Side-chain swaps in a minibinder against a TetR-type protein

The target, an HTH tetR-type domain-containing protein from Actinomycetes, is modelled with this sequence: MGSGTLYRHFPTREDLVEEIYRDQIRPLRDDAQALLATERPAQALFTWMLHFAEWAGERRGICEALVAMSASGRFGTGPVCDEVQHILGMLLQAGSEAGELRDDIDPVDVGGILTGVLSAAGAPDQHPQLDRMLTVVVDGLRPRG

The starting design is a 94-residue minibinder: SEEEEREEFRREALRNFKEYLEELEDASPEERIEIMRILGMMIRFFGKHFPASLYIVMRMIEERMRETDDPEVFELLKIAMEFLKKVIRRVENR

The target's site is mostly helical. One stretch presents the nonpolar side chains of Leu6, Tyr7, Phe10, Leu16, Val17 and Ile20 alongside charged Arg13 and Asp23. Another presents Ile62, Ala65, Leu66 and Met69 beside Glu58 and Arg59. Every structure and effect on binding described here is computed, not measured. Each candidate is compared with the reference, the best design so far, and swaps always refer to the binder.

The first candidate combines E2Q, M42V and K48H. Binder Glu2 has no steady contact, Met42 rests on target Ile20, and Lys48 forms a salt bridge with target Asp23. Predicted binding is far weaker, and no reliable pose emerges. Valine's shorter reach and histidine's usual lack of charge are plausible causes, but cannot be separated.

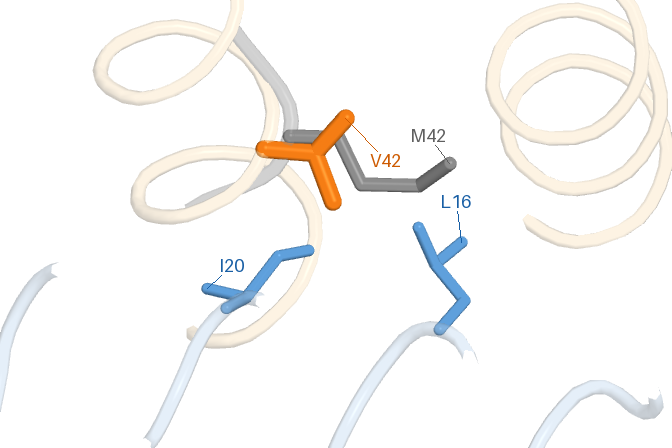
M42V near target Leu16 and Ile20, with the old side chain gray, the new one orange and target residues blue. These views use one predicted model apiece and draw its polar contacts as dashes; the discussion ignores those that don't recur across predictions.

R6W and F9E alter helix 1, where binder Arg6 lies against target Tyr7 and Phe9 against target Leu6, Tyr7, Phe10 and Leu16. The pair ranks far worse and cannot be placed with confidence. A carboxylate probably suits that nonpolar cluster badly, although the tryptophan may contribute.

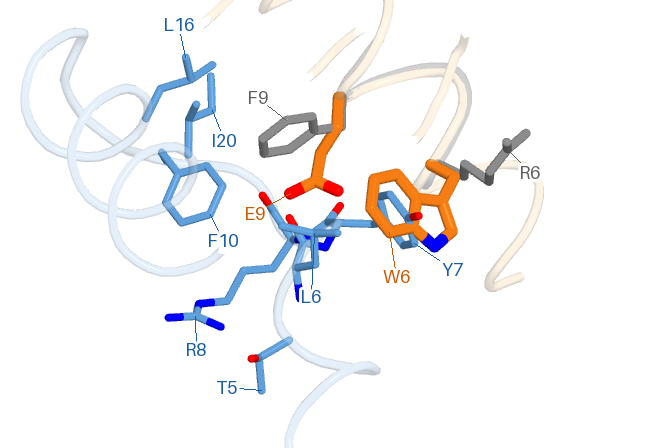
F9E and R6W, laid onto the earlier pose, near target Leu6, Tyr7, Phe10 and Leu16.

E19Q, R44E and H49Y come next. Binder Glu19 pairs with target Arg13, Arg44 pairs with target Glu58 while lying near Arg59, and His49 touches target Leu6 and hydrogen-bonds to Asp23. This candidate is a poorer predicted binder, with an uncertain pose. Three polar interactions are disturbed together, so no single swap can be blamed.

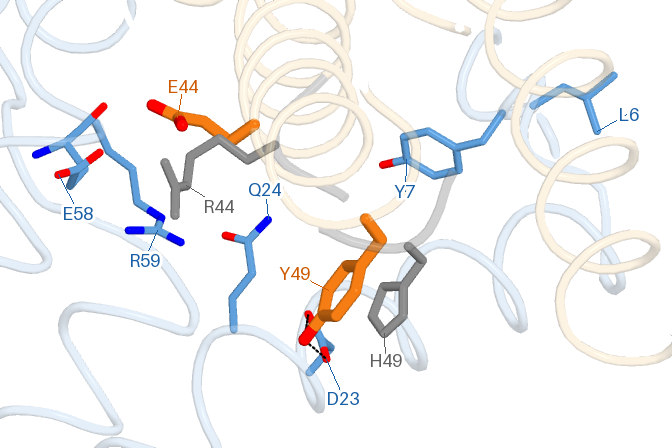
R44E and H49Y near target Leu6, Asp23, Glu58 and Arg59.

P29R replaces a helix 2 proline that has no steady target contact. It is predicted to strengthen binding and becomes the reference. Arg29 hydrogen-bonds to the backbone of target Met69, and binder Ile33 shifts from target Ser70 to Met69. The long hydrogen-bond donor likely secures this edge of the interface, and removing proline may also change the helix.

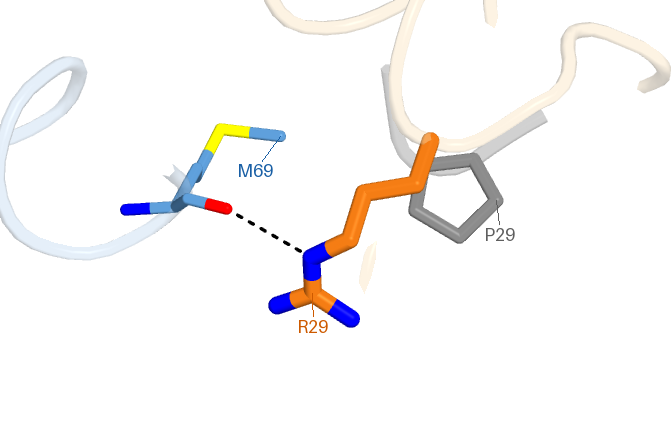
P29R beside target Met69.

The next candidate carries N16V, Y20L and R44Q. Binder Asn16 hydrogen-bonds to target Arg13, Tyr20 touches target Arg13 and Val17, and Arg44 sits between target Glu58 and Arg59. It ranks better, and all three swaps are kept. Val16 meets target Arg13 and Leu16, Leu20 retains Arg13, and Gln44 lies against Arg59. Relief of repulsion between the two arginines may outweigh the lost salt bridge, though the credit cannot be assigned.

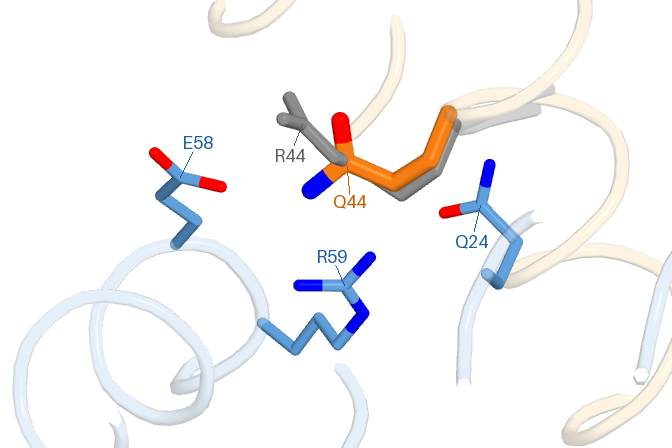
R44Q near target Gln24, Glu58 and Arg59.

Q44A shortens the glutamine resting on target Arg59. Predicted binding is about the same, so the reference stands. Ala44 only grazes target Gln24 and Arg59, suggesting that glutamine's contact adds little.

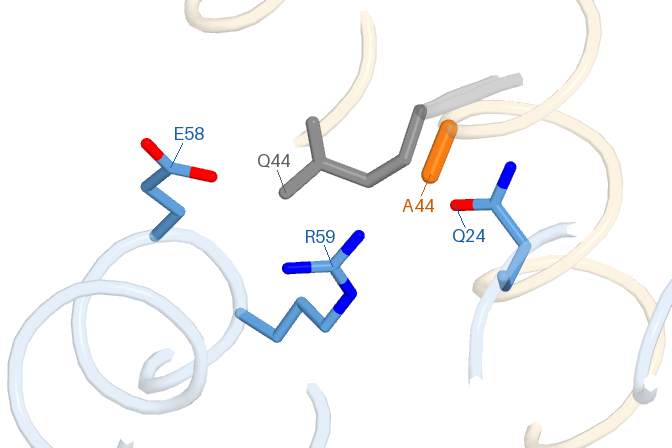
Q44A near target Gln24, Glu58 and Arg59.

V16N restores asparagine where valine touches target Arg13 and Leu16. The candidate ranks level with the reference. Asn16 regains its hydrogen bond to Arg13 but loses Leu16. The earlier gain therefore probably owes more to position 20 or 44.

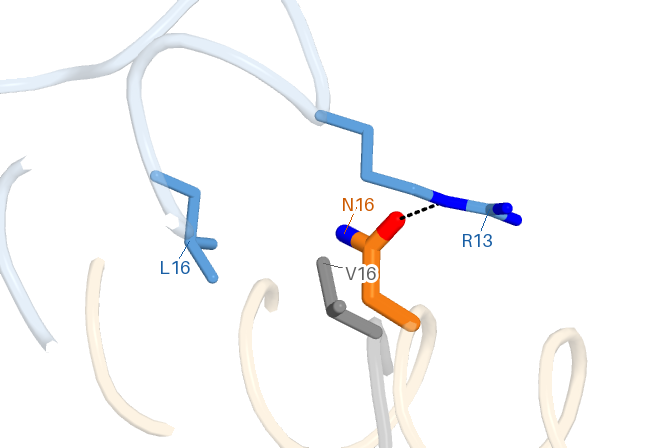
V16N beside target Arg13 and Leu16.

E19W and F83Y replace the binder glutamate paired with target Arg13 and the phenylalanine lying on target Arg59 and Ile62. Predicted binding hardly changes. Tyr83 keeps both contacts, while Trp19 touches target Tyr7, Phe10 and Arg13. Its packing may offset the loss of the salt bridges from binder Glu19 and Glu23.

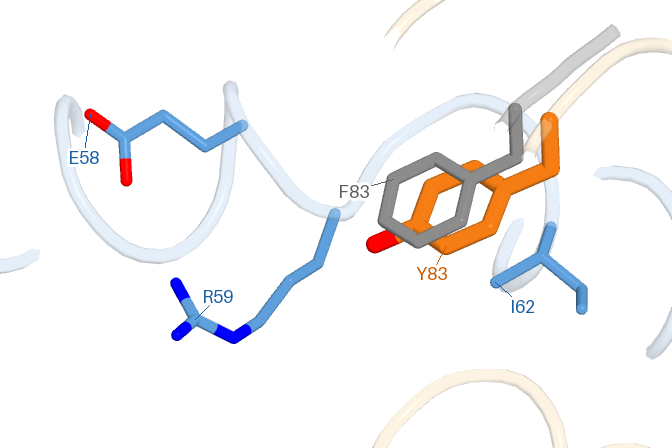
F83Y near target Glu58, Arg59 and Ile62.

Q44S puts a small hydroxyl side chain in place of the glutamine against target Arg59. It is a comparable predicted binder. Like alanine, serine merely brushes target Gln24 and Arg59, so several neutral residues seem to serve here.

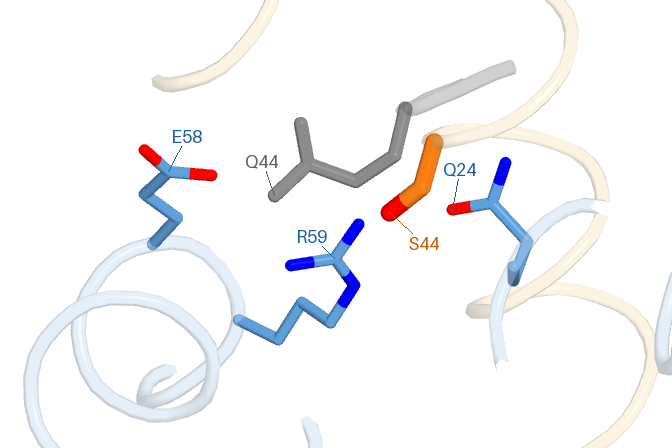
Q44S near target Gln24, Glu58 and Arg59.

E12Y and E23W introduce two aromatics. Binder Glu12 skims target Thr12 and Leu16, and Glu23 forms a salt bridge with target Arg13. Together they are predicted to weaken binding. Tyr12 reaches target Phe10 and Leu16 and hydrogen-bonds to the backbone of Thr12 and Arg13, but Trp23 finds no steady partner. Losing the salt bridge with no replacement at that position may be the cost, or the tyrosine may fit poorly despite its contacts.

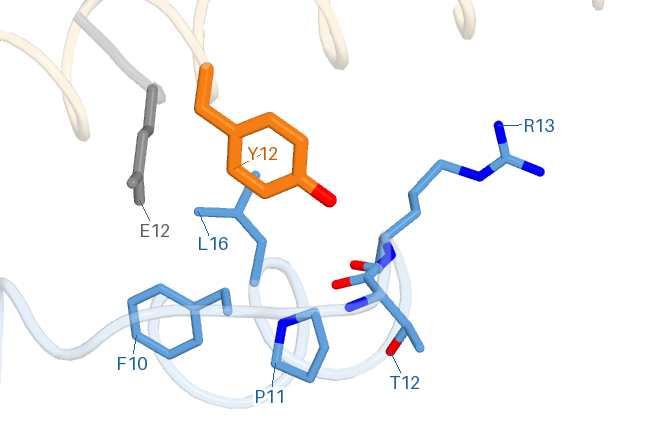
E12Y near target Phe10, Thr12, Arg13 and Leu16.

E8D and F83H follow. Binder Glu8 now has no steady contact, while Phe83 lies on target Arg59 and Ile62. Predicted binding is stronger, and this candidate becomes the reference. Asp8 lightly touches target His9, and His83 keeps only Ile62. These contacts do not explain the gain, which neither swap can claim alone.

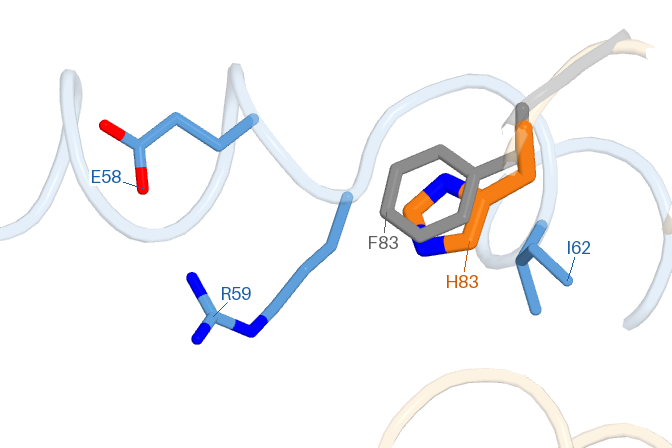
F83H near target Glu58, Arg59 and Ile62.

E5A and I79V trim binder Glu5, on target Tyr7, and Ile79, on target Ala65. The ranking is essentially unchanged and the reference stays. Ala5 loses contact, whereas Val79 touches target Ile62 and Ala65, so a smaller nonpolar group appears sufficient there.

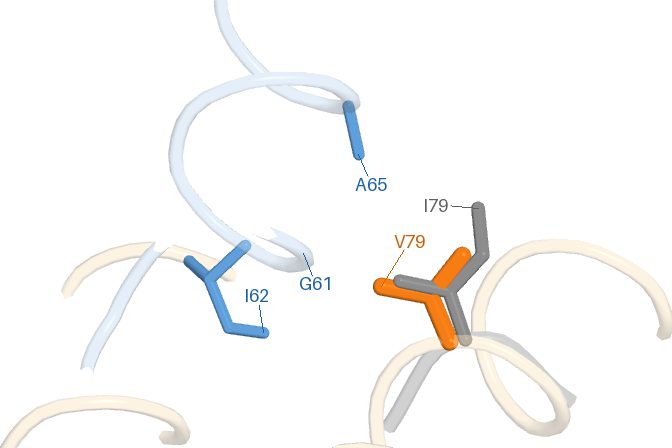
I79V near target Gly61, Ile62 and Ala65.

E2R and H49F change binder Glu2, which grazes target Gly4, and His49, which touches target Leu6 and hydrogen-bonds to Tyr7 and Asp23. The candidate ranks worse. Arg2 makes no steady contact, and Phe49 lies against Leu6 and Asp23 without either hydrogen bond. The likely problem is a ring with no polar atoms facing a carboxylate, though Arg2 is not cleared.

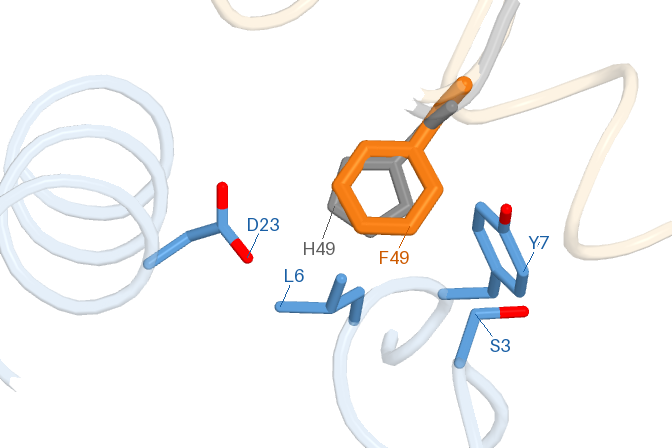
H49F near target Leu6, Tyr7 and Asp23.

E5D and R6M swap two binder residues that both rest on target Tyr7. Predicted binding holds steady. Asp5 loses the contact and Met6 keeps it, suggesting that position 6 can do without its charge.

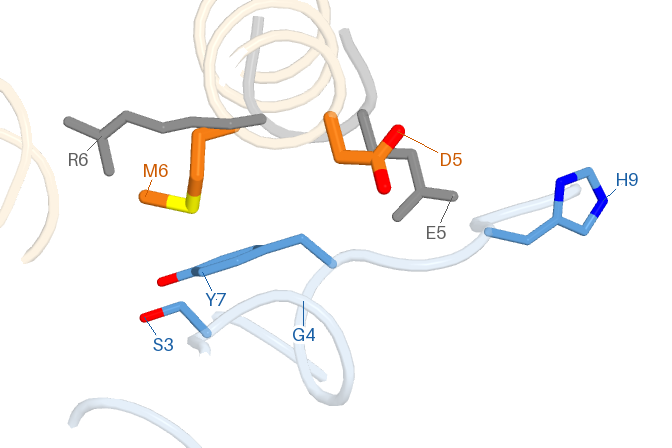
E5D and R6M near target Gly4, Tyr7 and His9.

E12D shortens a glutamate that now lies against target Leu16. It ranks about the same. Asp12 has only glancing contact with target His9 and Leu16, so this packing is probably marginal.

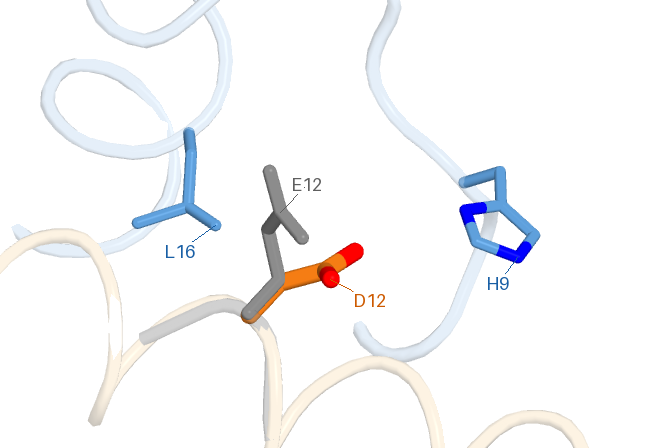
E12D near target His9 and Leu16.

R90N replaces the helix 4 arginine touching target Glu58. The result is an equivalent predicted binder. Asn90 has no steady partner, while binder Lys86 gains a hydrogen bond to the backbone of target Gly57, which may compensate.

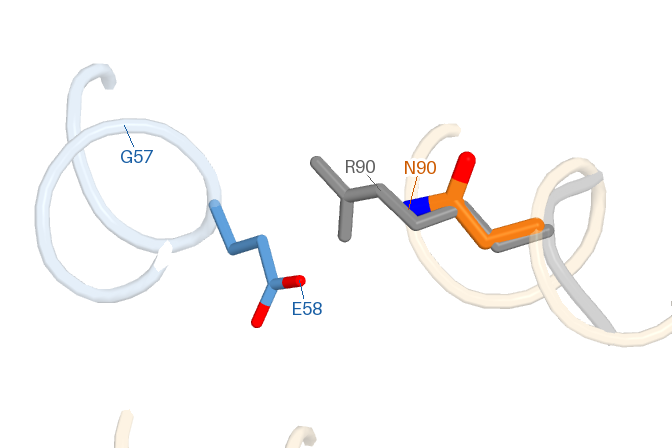
R90N near target Gly57 and Glu58.

F9D is paired with L20W. Binder Phe9 now contacts target Tyr7, Phe10, Leu16, Glu19 and Ile20, while Leu20 just reaches target Arg13. Predicted binding is far weaker. Trp20 lies against Arg13, and Asp9 trades the whole cluster for a salt bridge with target Arg8. Neighbouring contacts from binder Glu5, Arg6 and Glu12 also vanish. Both candidates with an acid at position 9 fare very poorly, which suggests that the ring anchors helix 1, although neither tests it alone.

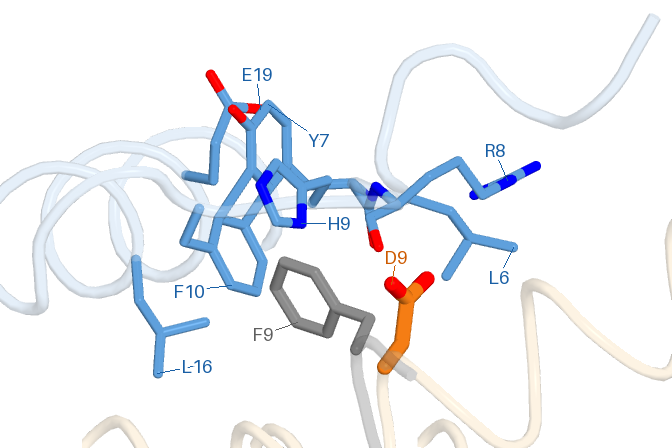
F9D near target Tyr7, Arg8, Phe10, Leu16 and Glu19.

L20I, F45M and H49K are tried together. Binder Leu20 skims target Arg13, Phe45 spans target Leu6, Ile20 and Asp23, and His49 touches Leu6 and hydrogen-bonds to Tyr7 and Asp23. The candidate ranks far worse. Binder Ile20 meets Arg13, Met45 keeps only target Ile20, and Lys49 touches Tyr7 and pairs with Asp23. Both rings are gone from target Leu6, and binder Phe9 loses some packing, which a new salt bridge apparently cannot repay.

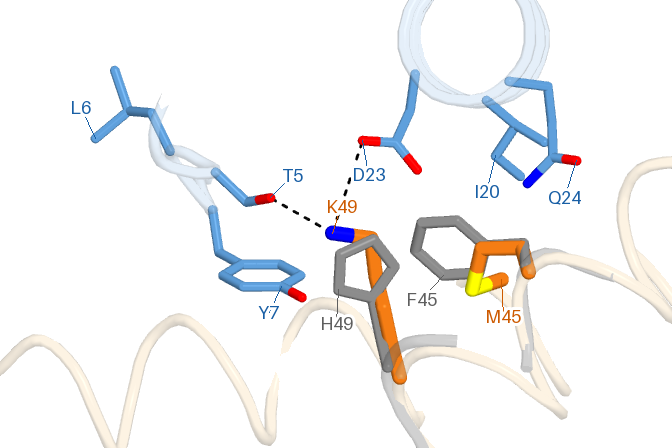
H49K and F45M near target Leu6, Tyr7, Ile20 and Asp23.

E5V replaces the glutamate lying on target Tyr7. Predicted binding is much as before. Val5 only brushes target Leu6 and a few nearby contacts fade, again suggesting a permissive position.

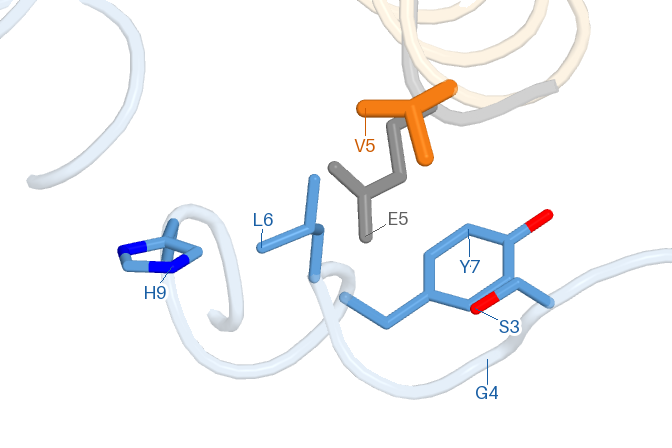
E5V near target Gly4, Leu6 and Tyr7.

The best design carries E8D, N16V, Y20L, P29R, R44Q and F83H. It ranks far better than the start and has a confidently predicted interface. Its sequence is: SEEEEREDFRREALRVFKELLEELEDASREERIEIMRILGMMIQFFGKHFPASLYIVMRMIEERMRETDDPEVFELLKIAMEHLKKVIRRVENR

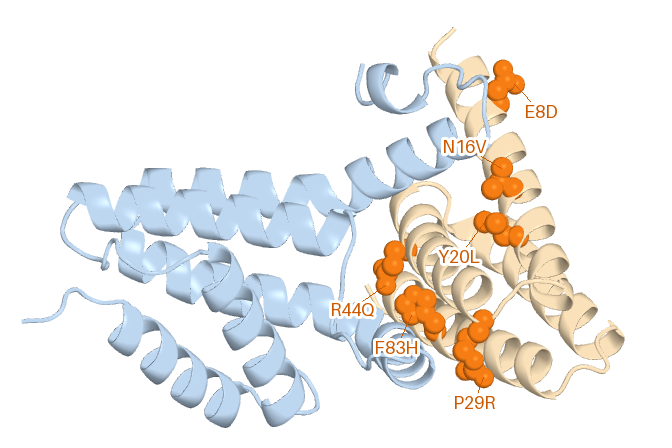
The final complex, with the target pale blue, the binder pale orange and side chains that differ from the start as orange spheres.

The predictions favor a nonpolar core, with binder Phe9 against target Tyr7, Phe10 and Leu16, Phe45 across Leu6 and Ile20, and Met42 on Ile20. Around it they favor a ring that can hydrogen-bond, His49, with Lys48 beside target Asp23, and acidic residues at binder positions 19 and 23 facing target Arg13. Arginine at position 29, reaching target Met69, is the only gain traced to a single swap. Position 44 accepts glutamine, alanine or serine near target Arg59, and the best design places histidine at 83 against target Ile62.

Binder positions 5, 16 and 90 appear tolerant. The changes to avoid are an acid at position 9, loss of the histidine at 49, and probably smaller or more flexible side chains at 42 and 45, though each of these warnings rests on swaps made in combination. In these predictions, a new salt bridge does not make up for lost packing in the core.